Mutating an antibody Fv against the HTH-type transcriptional regulator SinR

Target, SinR from Planctomycetota: MSQEGKSFGQVLRERRIAKGYSLRKFAEMVGVSPTYLSQVEQGKVDKPPTAERVRRMAELLGENVDELSALAGRMPADIQGIIKQQPTQMPELLREASGLTPEQLKQFIAKMRRAKEKDQ

Starting Fv, numbered sequentially along each chain: VH: EVQLVQSGAEVKKPGESLKISCKGSGYTFTSFIIGWVRQMPGKGLEWMGYIKPYNSYTRYSEKFKVQVTISADKSISTAYLQWSSLKASDTAMYYCARMDRPGGGYGSYGVWGQGTLVTVSS VL: DIVMTQTPLSLSVTPGQPASISCRSSQSLVDDDGETYLHWYLQKPGQSPQLLIYEVSNRFSGVPDRFSGSGSGTDFTLKISRVEAEDVGVYYCMQSLQVPYTFGQGTKVEIK

The predicted pose of the binder on its target:
Amino acid sequence: MSQEGKSFGQVLRERRIAKGYSLRKFAEMVGVSPTYLSQVEQGKVDKPPTAERVRRMAELLGENVDELSALAGRMPADIQGIIKQQPTQMPELLREASGLTPEQLKQFIAKMRRAKEKDQ
Amino acid sequence: EVQLVQSGAEVKKPGESLKISCKGSGYTFTSFIIGWVRQMPGKGLEWMGYIKPYNSYTRYSEKFKVQVTISADKSISTAYLQWSSLKASDTAMYYCARMDRPGGGYGSYGVWGQGTLVTVSS
Amino acid sequence: DIVMTQTPLSLSVTPGQPASISCRSSQSLVDDDGETYLHWYLQKPGQSPQLLIYEVSNRFSGVPDRFSGSGSGTDFTLKISRVEAEDVGVYYCMQSLQVPYTFGQGTKVEIK
């Protein structure tokens, strides 16, 4: 999914073709025009598709919603809600986490899960 | 360190051509949009346009779209702003800026070049 | 084009006192994804602009917490809780909801 240097549109097109969907068929399933989808795949849009459309695309392609959303530069709606619930602490947490390696992040997430389970 | 380094100040006469540059370093150049902003002497900021370096997709403010050309050479991580025929009214400071990746702030310019002063006088 | 109107255009503040700058857009800056594309920049004397606040209220990396943004729809406010000498410069709001992106006229902040 995440390949350095590839745009959202490039990845979207590659995954669509790999899944065997024509441009028109996939556009219909997502609920957009074929012209719009073509422009998205070519990177000829001012904004990426909405978070809801990216989620739908990820579901149709069997892709990870969070990874595809990040590539599109969209924050999933559920994450937006989480941040709004803790509007000072969540941005601070994200800034503190920004320098961690993927392995460090996995370990940190595992520690948080264990702590939450103990409190239940 | 993420940086945008612009070419030096220019003194030109009306009718001359000019191409100023903006070199990005410390990041993957093709992953970010580069915008250009004009500031006339003593005036505010004016957005001129942007480019996606990986595919050269460009958008311009209508005011500028026939006045300048925005381009990029991704092989040397450089964006350009170019005039074919300068006018005295083109005298201004010109900034390039990198649009941050969306995720909480797309459409904002988080990294700015130092500016290129262009002076056009008879 | 979306017109961005700042008030006041000039502000003189005693050090340590608060400052507040208003920015009004000619149309809503909320897109159908629920996000609001309003940003604040500071241009200190002789320097390039620098990003302070993105998407109404999010402080950019390295920006002191005395800066805060608020607002919704068409009305936005930048606040400086205690103005310091280093805060002198011109403040701009900018919308990136649609091309062309547009800036407010700027608000010059200076120390008394």

All structures and binding outcomes here were computational predictions, and none was measured.

The first mutant combined VH Tyr57Asp and VH Tyr106Asp, and computed binding fell far below the starting baseline. VH Tyr57 had rested against target Lys44 and Val45 and hydrogen-bonded to target Asp46, while VH Tyr106 had contacted target Lys47 and Arg74. The mutant could not be placed reliably. An acid beside target Asp46 may have been repelled, but the two mutations were not separated.

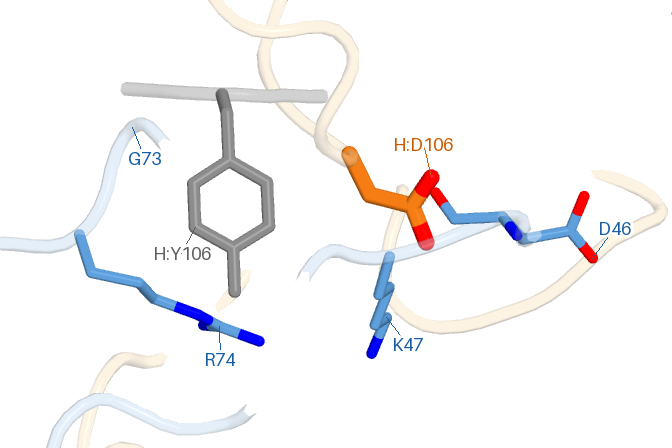
VH Tyr106Asp overlaid on the baseline pose near target Lys47 and Arg74, with the old side chain gray, the new one orange and target residues blue. Each close-up shows one of several predicted models, with close polar atoms joined by dashes; a bond that most other predictions lack is treated as absent in the text.

With VH Tyr54Lys alone, predicted affinity was much lower. The tyrosine had lain against target Ser7, and the lysine mutant gave no dependable complex. A flexible, charged side chain was probably a poor substitute for the ring's flat surface.

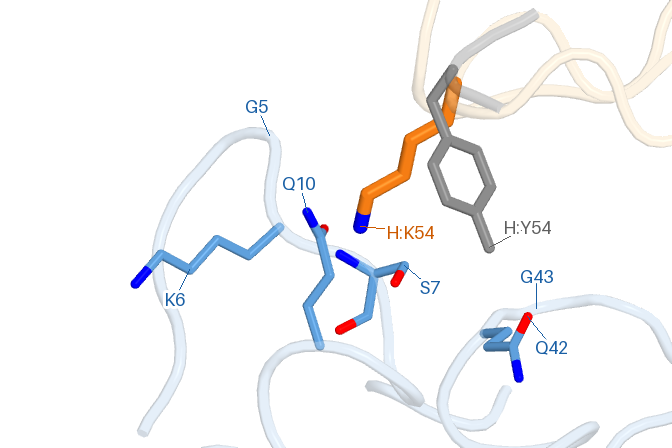
VH Tyr54Lys overlaid on the baseline pose near target Ser7, Gln10 and Gln42.

VH Tyr57Thr with VH Arg59His was predicted to impair binding. Both original residues had held target Asp46, through a hydrogen bond and a salt bridge respectively. The new binding mode was uncertain, but a short threonine and a mostly neutral histidine plausibly lacked the reach and charge to replace them.

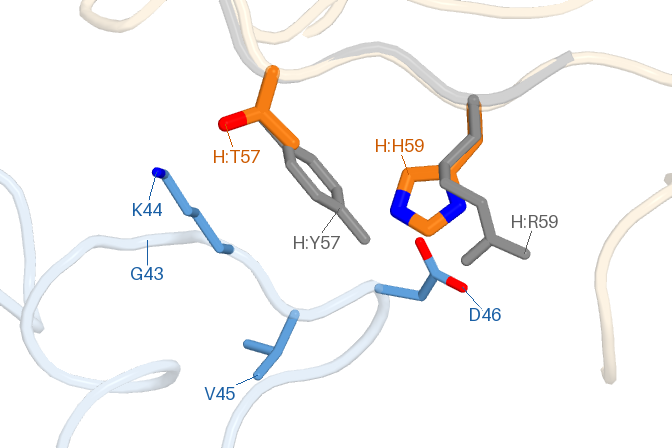
VH Tyr57Thr and Arg59His overlaid on the baseline pose near target Lys44, Val45 and Asp46.

Pairing VH Asn55Gln with VH Arg101Ile sent computed binding sharply down. Both old side chains had hydrogen-bonded to the target backbone, the asparagine at Gln42 and Gly43 and the arginine at Leu71. Glutamine's extra length might have misplaced the amide, and isoleucine had no side-chain donor, though no trustworthy structure emerged to support either idea.

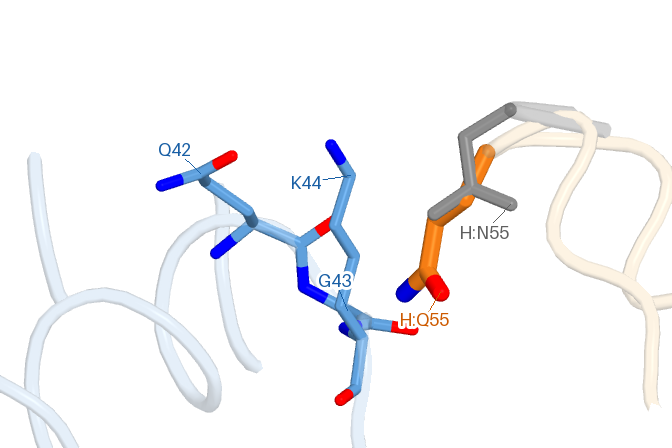
VH Asn55Gln overlaid on the baseline pose near target Gln42, Gly43 and Lys44.

VH Arg101Phe plus VH Tyr106Glu gave much lower predicted affinity. The pair removed the donor to the backbone of target Leu71 and the ring beside target Lys47 and Arg74. Without a reliable model the cause stayed open, but offering an acid to those basic residues was evidently not enough.

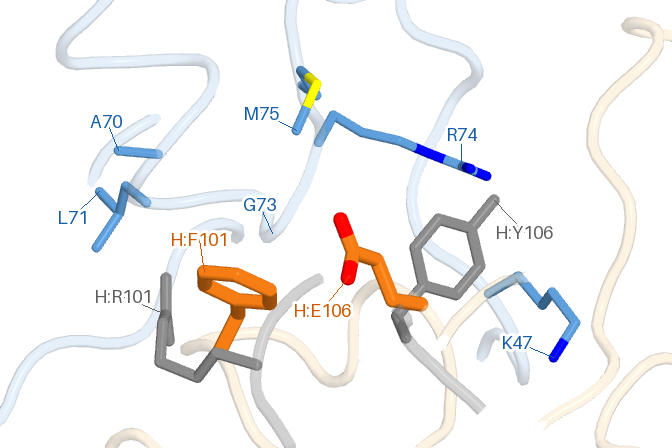
VH Tyr106Glu and Arg101Phe with target Lys47, Leu71 and Arg74.

The next mutant carried VH Gly103Glu, VL Leu97Lys and VL Tyr101Ile. Computed binding went up, and it became the baseline. Where glycine had made no consistent contact, VH Glu103 lay against target Phe8 and Ala72 and hydrogen-bonded to the Phe8 backbone. VL position 97 kept its backbone hydrogen bond to target Lys47, and VL position 101 had no lasting contact before or after. The glutamate seemed the likeliest contributor, although this mutant did not isolate it.

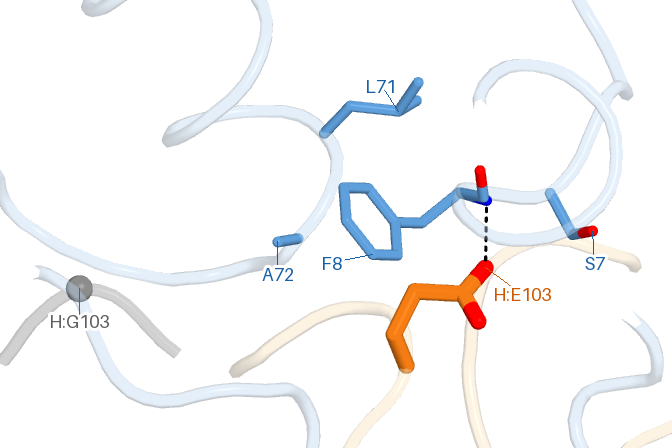
VH Gly103Glu near target Phe8 and Ala72, with the earlier binder overlaid on the new pose.

Together, VH Asn55Met, VH Arg59Asn and VL Asp31Trp were predicted to impair binding severely. They removed the amide that bonded to the backbone of target Gln42 and Gly43, along with the salt-bridge partners of target Asp46 and Lys47. No convincing complex formed, perhaps because so much polar pairing went at once.

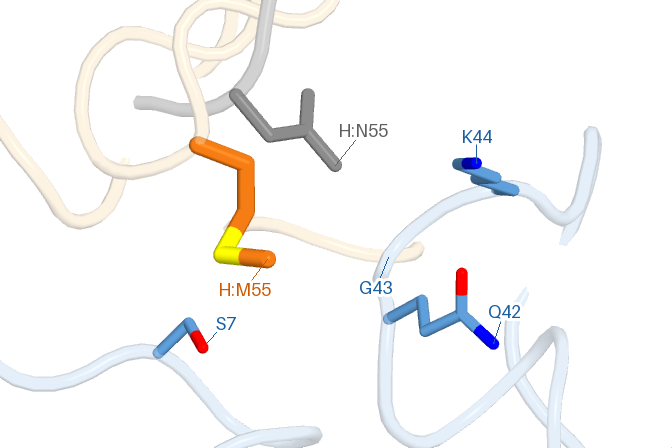
VH Asn55Met with target Gln42, Gly43 and Lys44.

For VH Tyr106Ser with VL Val56Ala, predicted affinity was higher, and both were kept. The tyrosine had leaned on target Lys47, Pro48 and Arg74, whereas serine only grazed target Gly73. VL position 56 made no stable contact in either form. Elsewhere, VH Arg101 settled against target Gly73, VH Glu103 reached target Pro48, and VL Glu35 gained a salt bridge to target Arg74. Removing the bulky ring may have let its neighbours fit more closely.

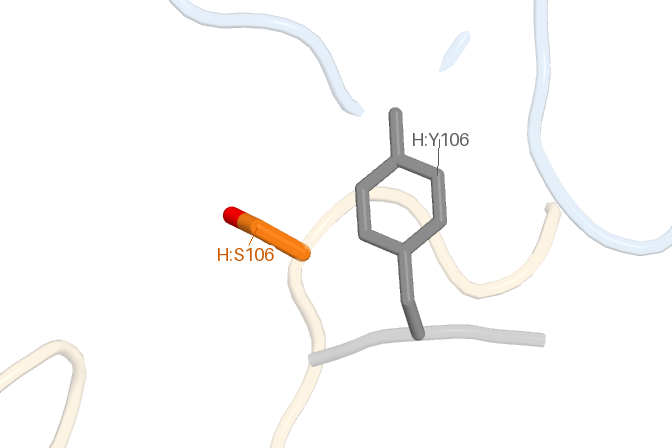
VH Tyr106Ser, with the earlier binder overlaid on the new pose and no target residue close enough to draw.

VH Asp100Leu was predicted to improve binding and joined the baseline. Neither side chain engaged the target consistently, although VL Glu35 traded its salt bridge with target Arg74 for a hydrogen bond to target Gln80. The contacts did not explain the gain, and an effect on the shape of CDR-H3 was only a possibility.

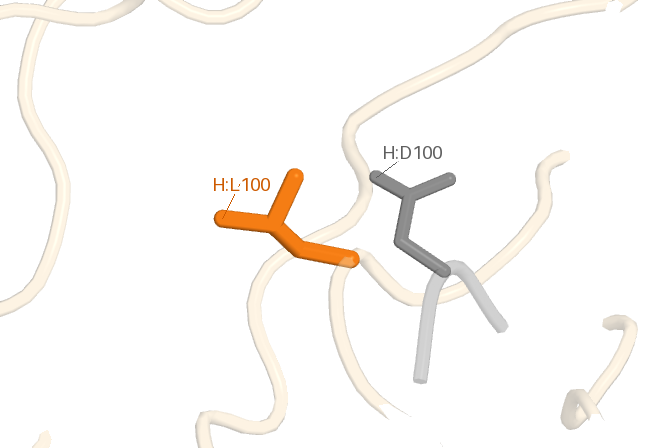
VH Asp100Leu, with no target residue close enough to draw.

The reversion VH Glu103Gly lowered predicted affinity. Glutamate had nestled against target Phe8, Pro48 and Ala72, and glycine merely brushed the last two. VH Pro102 gained a backbone hydrogen bond to target Gly73, but VH Tyr57 lost its hold on target Val45 and Asp46. This single mutation supported a contribution from the glutamate, possibly including a steadying effect on the wider interface.

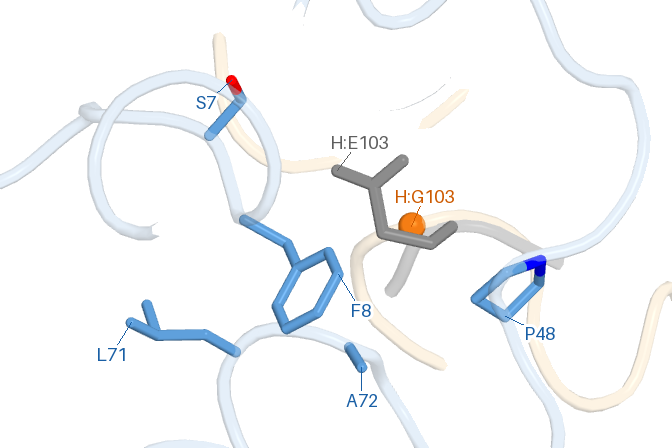
VH Glu103Gly with target Phe8, Pro48 and Ala72.

After VH Pro102Tyr, computed binding dropped steeply. Tyrosine still touched target Gly73, but VH Arg101 no longer did, and VL Glu35 lost target Gln80. New contacts appeared with target Gln10, Ala51 and Arg74 without making up the difference. Proline's rigidity may have held the loop in a favourable shape.

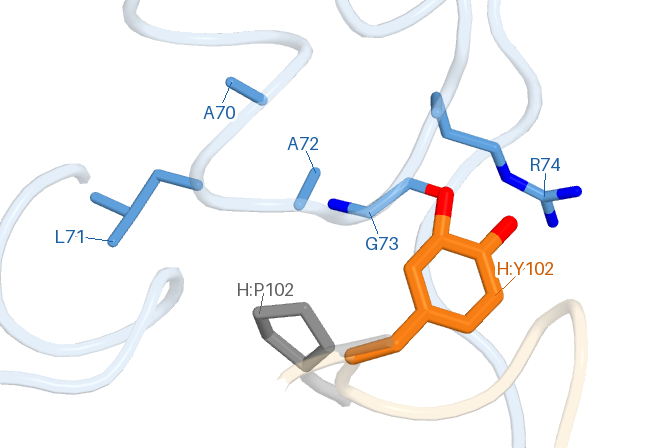
VH Pro102Tyr with target Ala72, Gly73 and Arg74.

Combining VH Glu103Leu and VL Tyr37Phe left predicted affinity far lower. Leucine did not maintain the glutamate's contacts, suggesting that hydrophobicity alone was insufficient there. VL Tyr37 had rested on target Lys47 and hydrogen-bonded to target Arg74, whereas phenylalanine, lacking the hydroxyl, only skimmed both. VH Arg101 and Pro102 also left target Gly73, and new salt bridges to target Arg74 did not compensate. Either mutation could have been responsible.

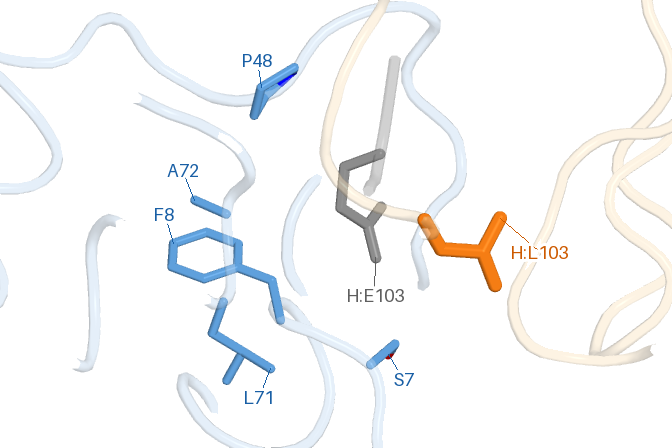
VH Glu103Leu with target Phe8, Pro48 and Ala72.

VH Tyr57Phe and VH Arg59Lys together brought computed binding far down. Phenylalanine stayed against target Lys44 but lost target Val45 and the hydrogen bond to target Asp46. Lysine kept the salt bridge to that aspartate without arginine's packing. The site apparently needed the tyrosine hydroxyl, the broad guanidinium group, or both.

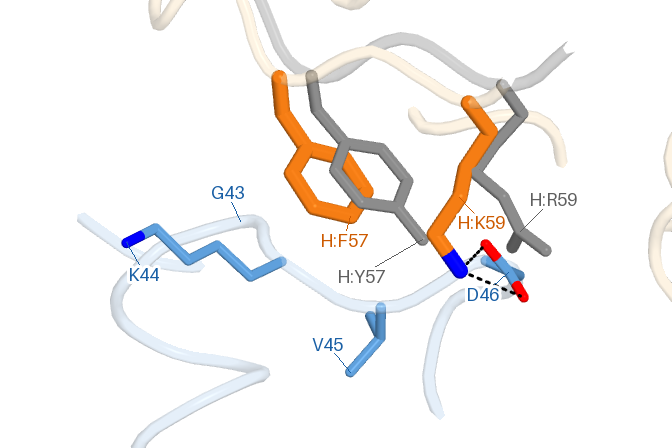
VH Tyr57Phe and Arg59Lys with target Lys44, Val45 and Asp46.

VH Gly104Glu was predicted to impair binding greatly. Glycine had sat lightly against target Asp46, Lys47 and Pro48, and glutamate formed a salt bridge with target Arg74. Despite this and other new loop contacts, VH Arg101 came near the like charge of that arginine, VH Glu103 lost target Ala72, VL Glu35 lost target Gln80, and VL Tyr37 lost target Lys47. Making room for a side chain probably rearranged the loop.

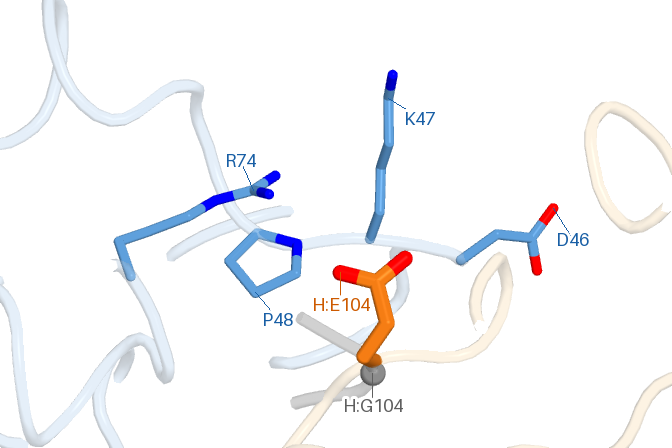
VH Gly104Glu with target Asp46, Lys47, Pro48 and Arg74.

A mutant with VH Tyr57Asp, VH Glu103Gly and VH Gly104Tyr had much lower predicted affinity. Its placement was unresolved. It removed the tyrosine that bonded to target Asp46 and the glutamate beside target Phe8, and put a ring where glycine had been. Each was a plausible cost.

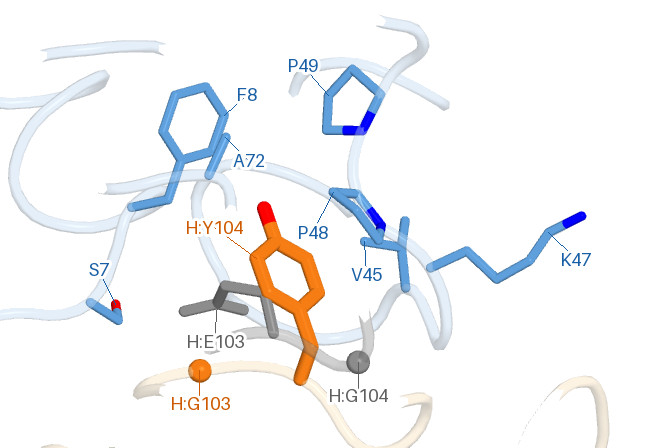
VH Gly104Tyr and Glu103Gly with target Phe8, Lys47, Pro48 and Ala72.

With VH Tyr50Glu, VL Arg59Tyr and VL Lys97Glu, computed binding went down. VL Tyr59 lay against target Arg95, replacing a close pair of like charges. VL Glu97 made a salt bridge and a backbone hydrogen bond to target Lys47, which its predecessor had scarcely reached. However, VH Glu50 lost the tyrosine's hydrogen bond to target Asp46, which may have outweighed both apparent gains.

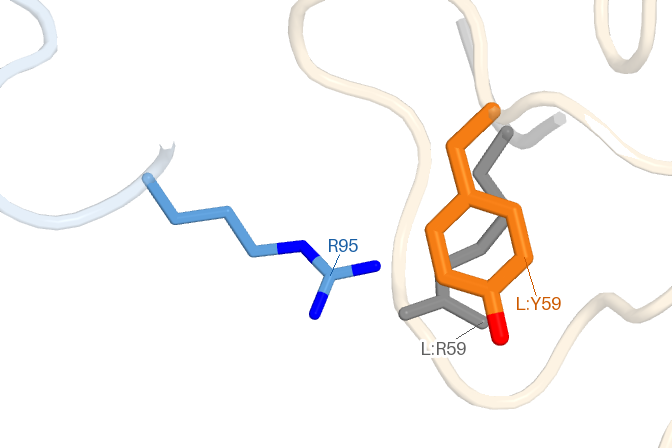
VL Arg59Tyr with target Arg95.

The best design was the baseline established by VH Asp100Leu, which also carried VH Gly103Glu and Tyr106Ser and VL Val56Ala, Leu97Lys and Tyr101Ile. Its predicted affinity was far higher than that of the starting Fv, and its interface was modelled with moderate confidence.

Final Fv: VH: EVQLVQSGAEVKKPGESLKISCKGSGYTFTSFIIGWVRQMPGKGLEWMGYIKPYNSYTRYSEKFKVQVTISADKSISTAYLQWSSLKASDTAMYYCARMLRPEGGSGSYGVWGQGTLVTVSS VL: DIVMTQTPLSLSVTPGQPASISCRSSQSLVDDDGETYLHWYLQKPGQSPQLLIYEASNRFSGVPDRFSGSGSGTDFTLKISRVEAEDVGVYYCMQSKQVPITFGQGTKVEIK

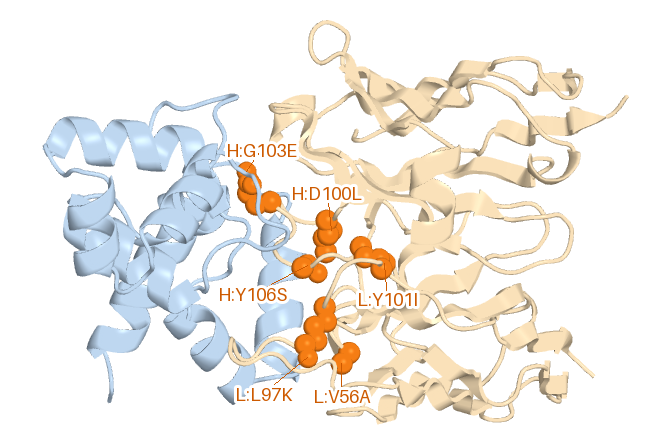
The whole final complex, with the target pale blue, the binder pale orange and side chains that differ from the start as orange spheres.

Overall, the predictions favoured surrounding target Asp46 with hydrogen-bond donors and positive charge from VH Tyr50, Tyr57 and Arg59. They also favoured the ring of VH Tyr54 against target Ser7, with VH Asn55 and the unmutated VH Lys52 bonding to nearby target backbone. Target Lys47 and Arg74 were met by the acids VL Asp31 and Asp33 and by VL Tyr37. Much of this evidence came from combined mutations.

In CDR-H3, the predictions favoured leucine over aspartate at VH 100, proline at VH 102, glutamate at VH 103 against target Phe8, Pro48 and Ala72, and glycine at VH 104, with a small serine accommodated at VH 106. They argued against placing acids beside target Asp46, stripping hydroxyls from the tyrosines at VH 57 and VL 37, and adding salt bridges at the expense of the existing fit.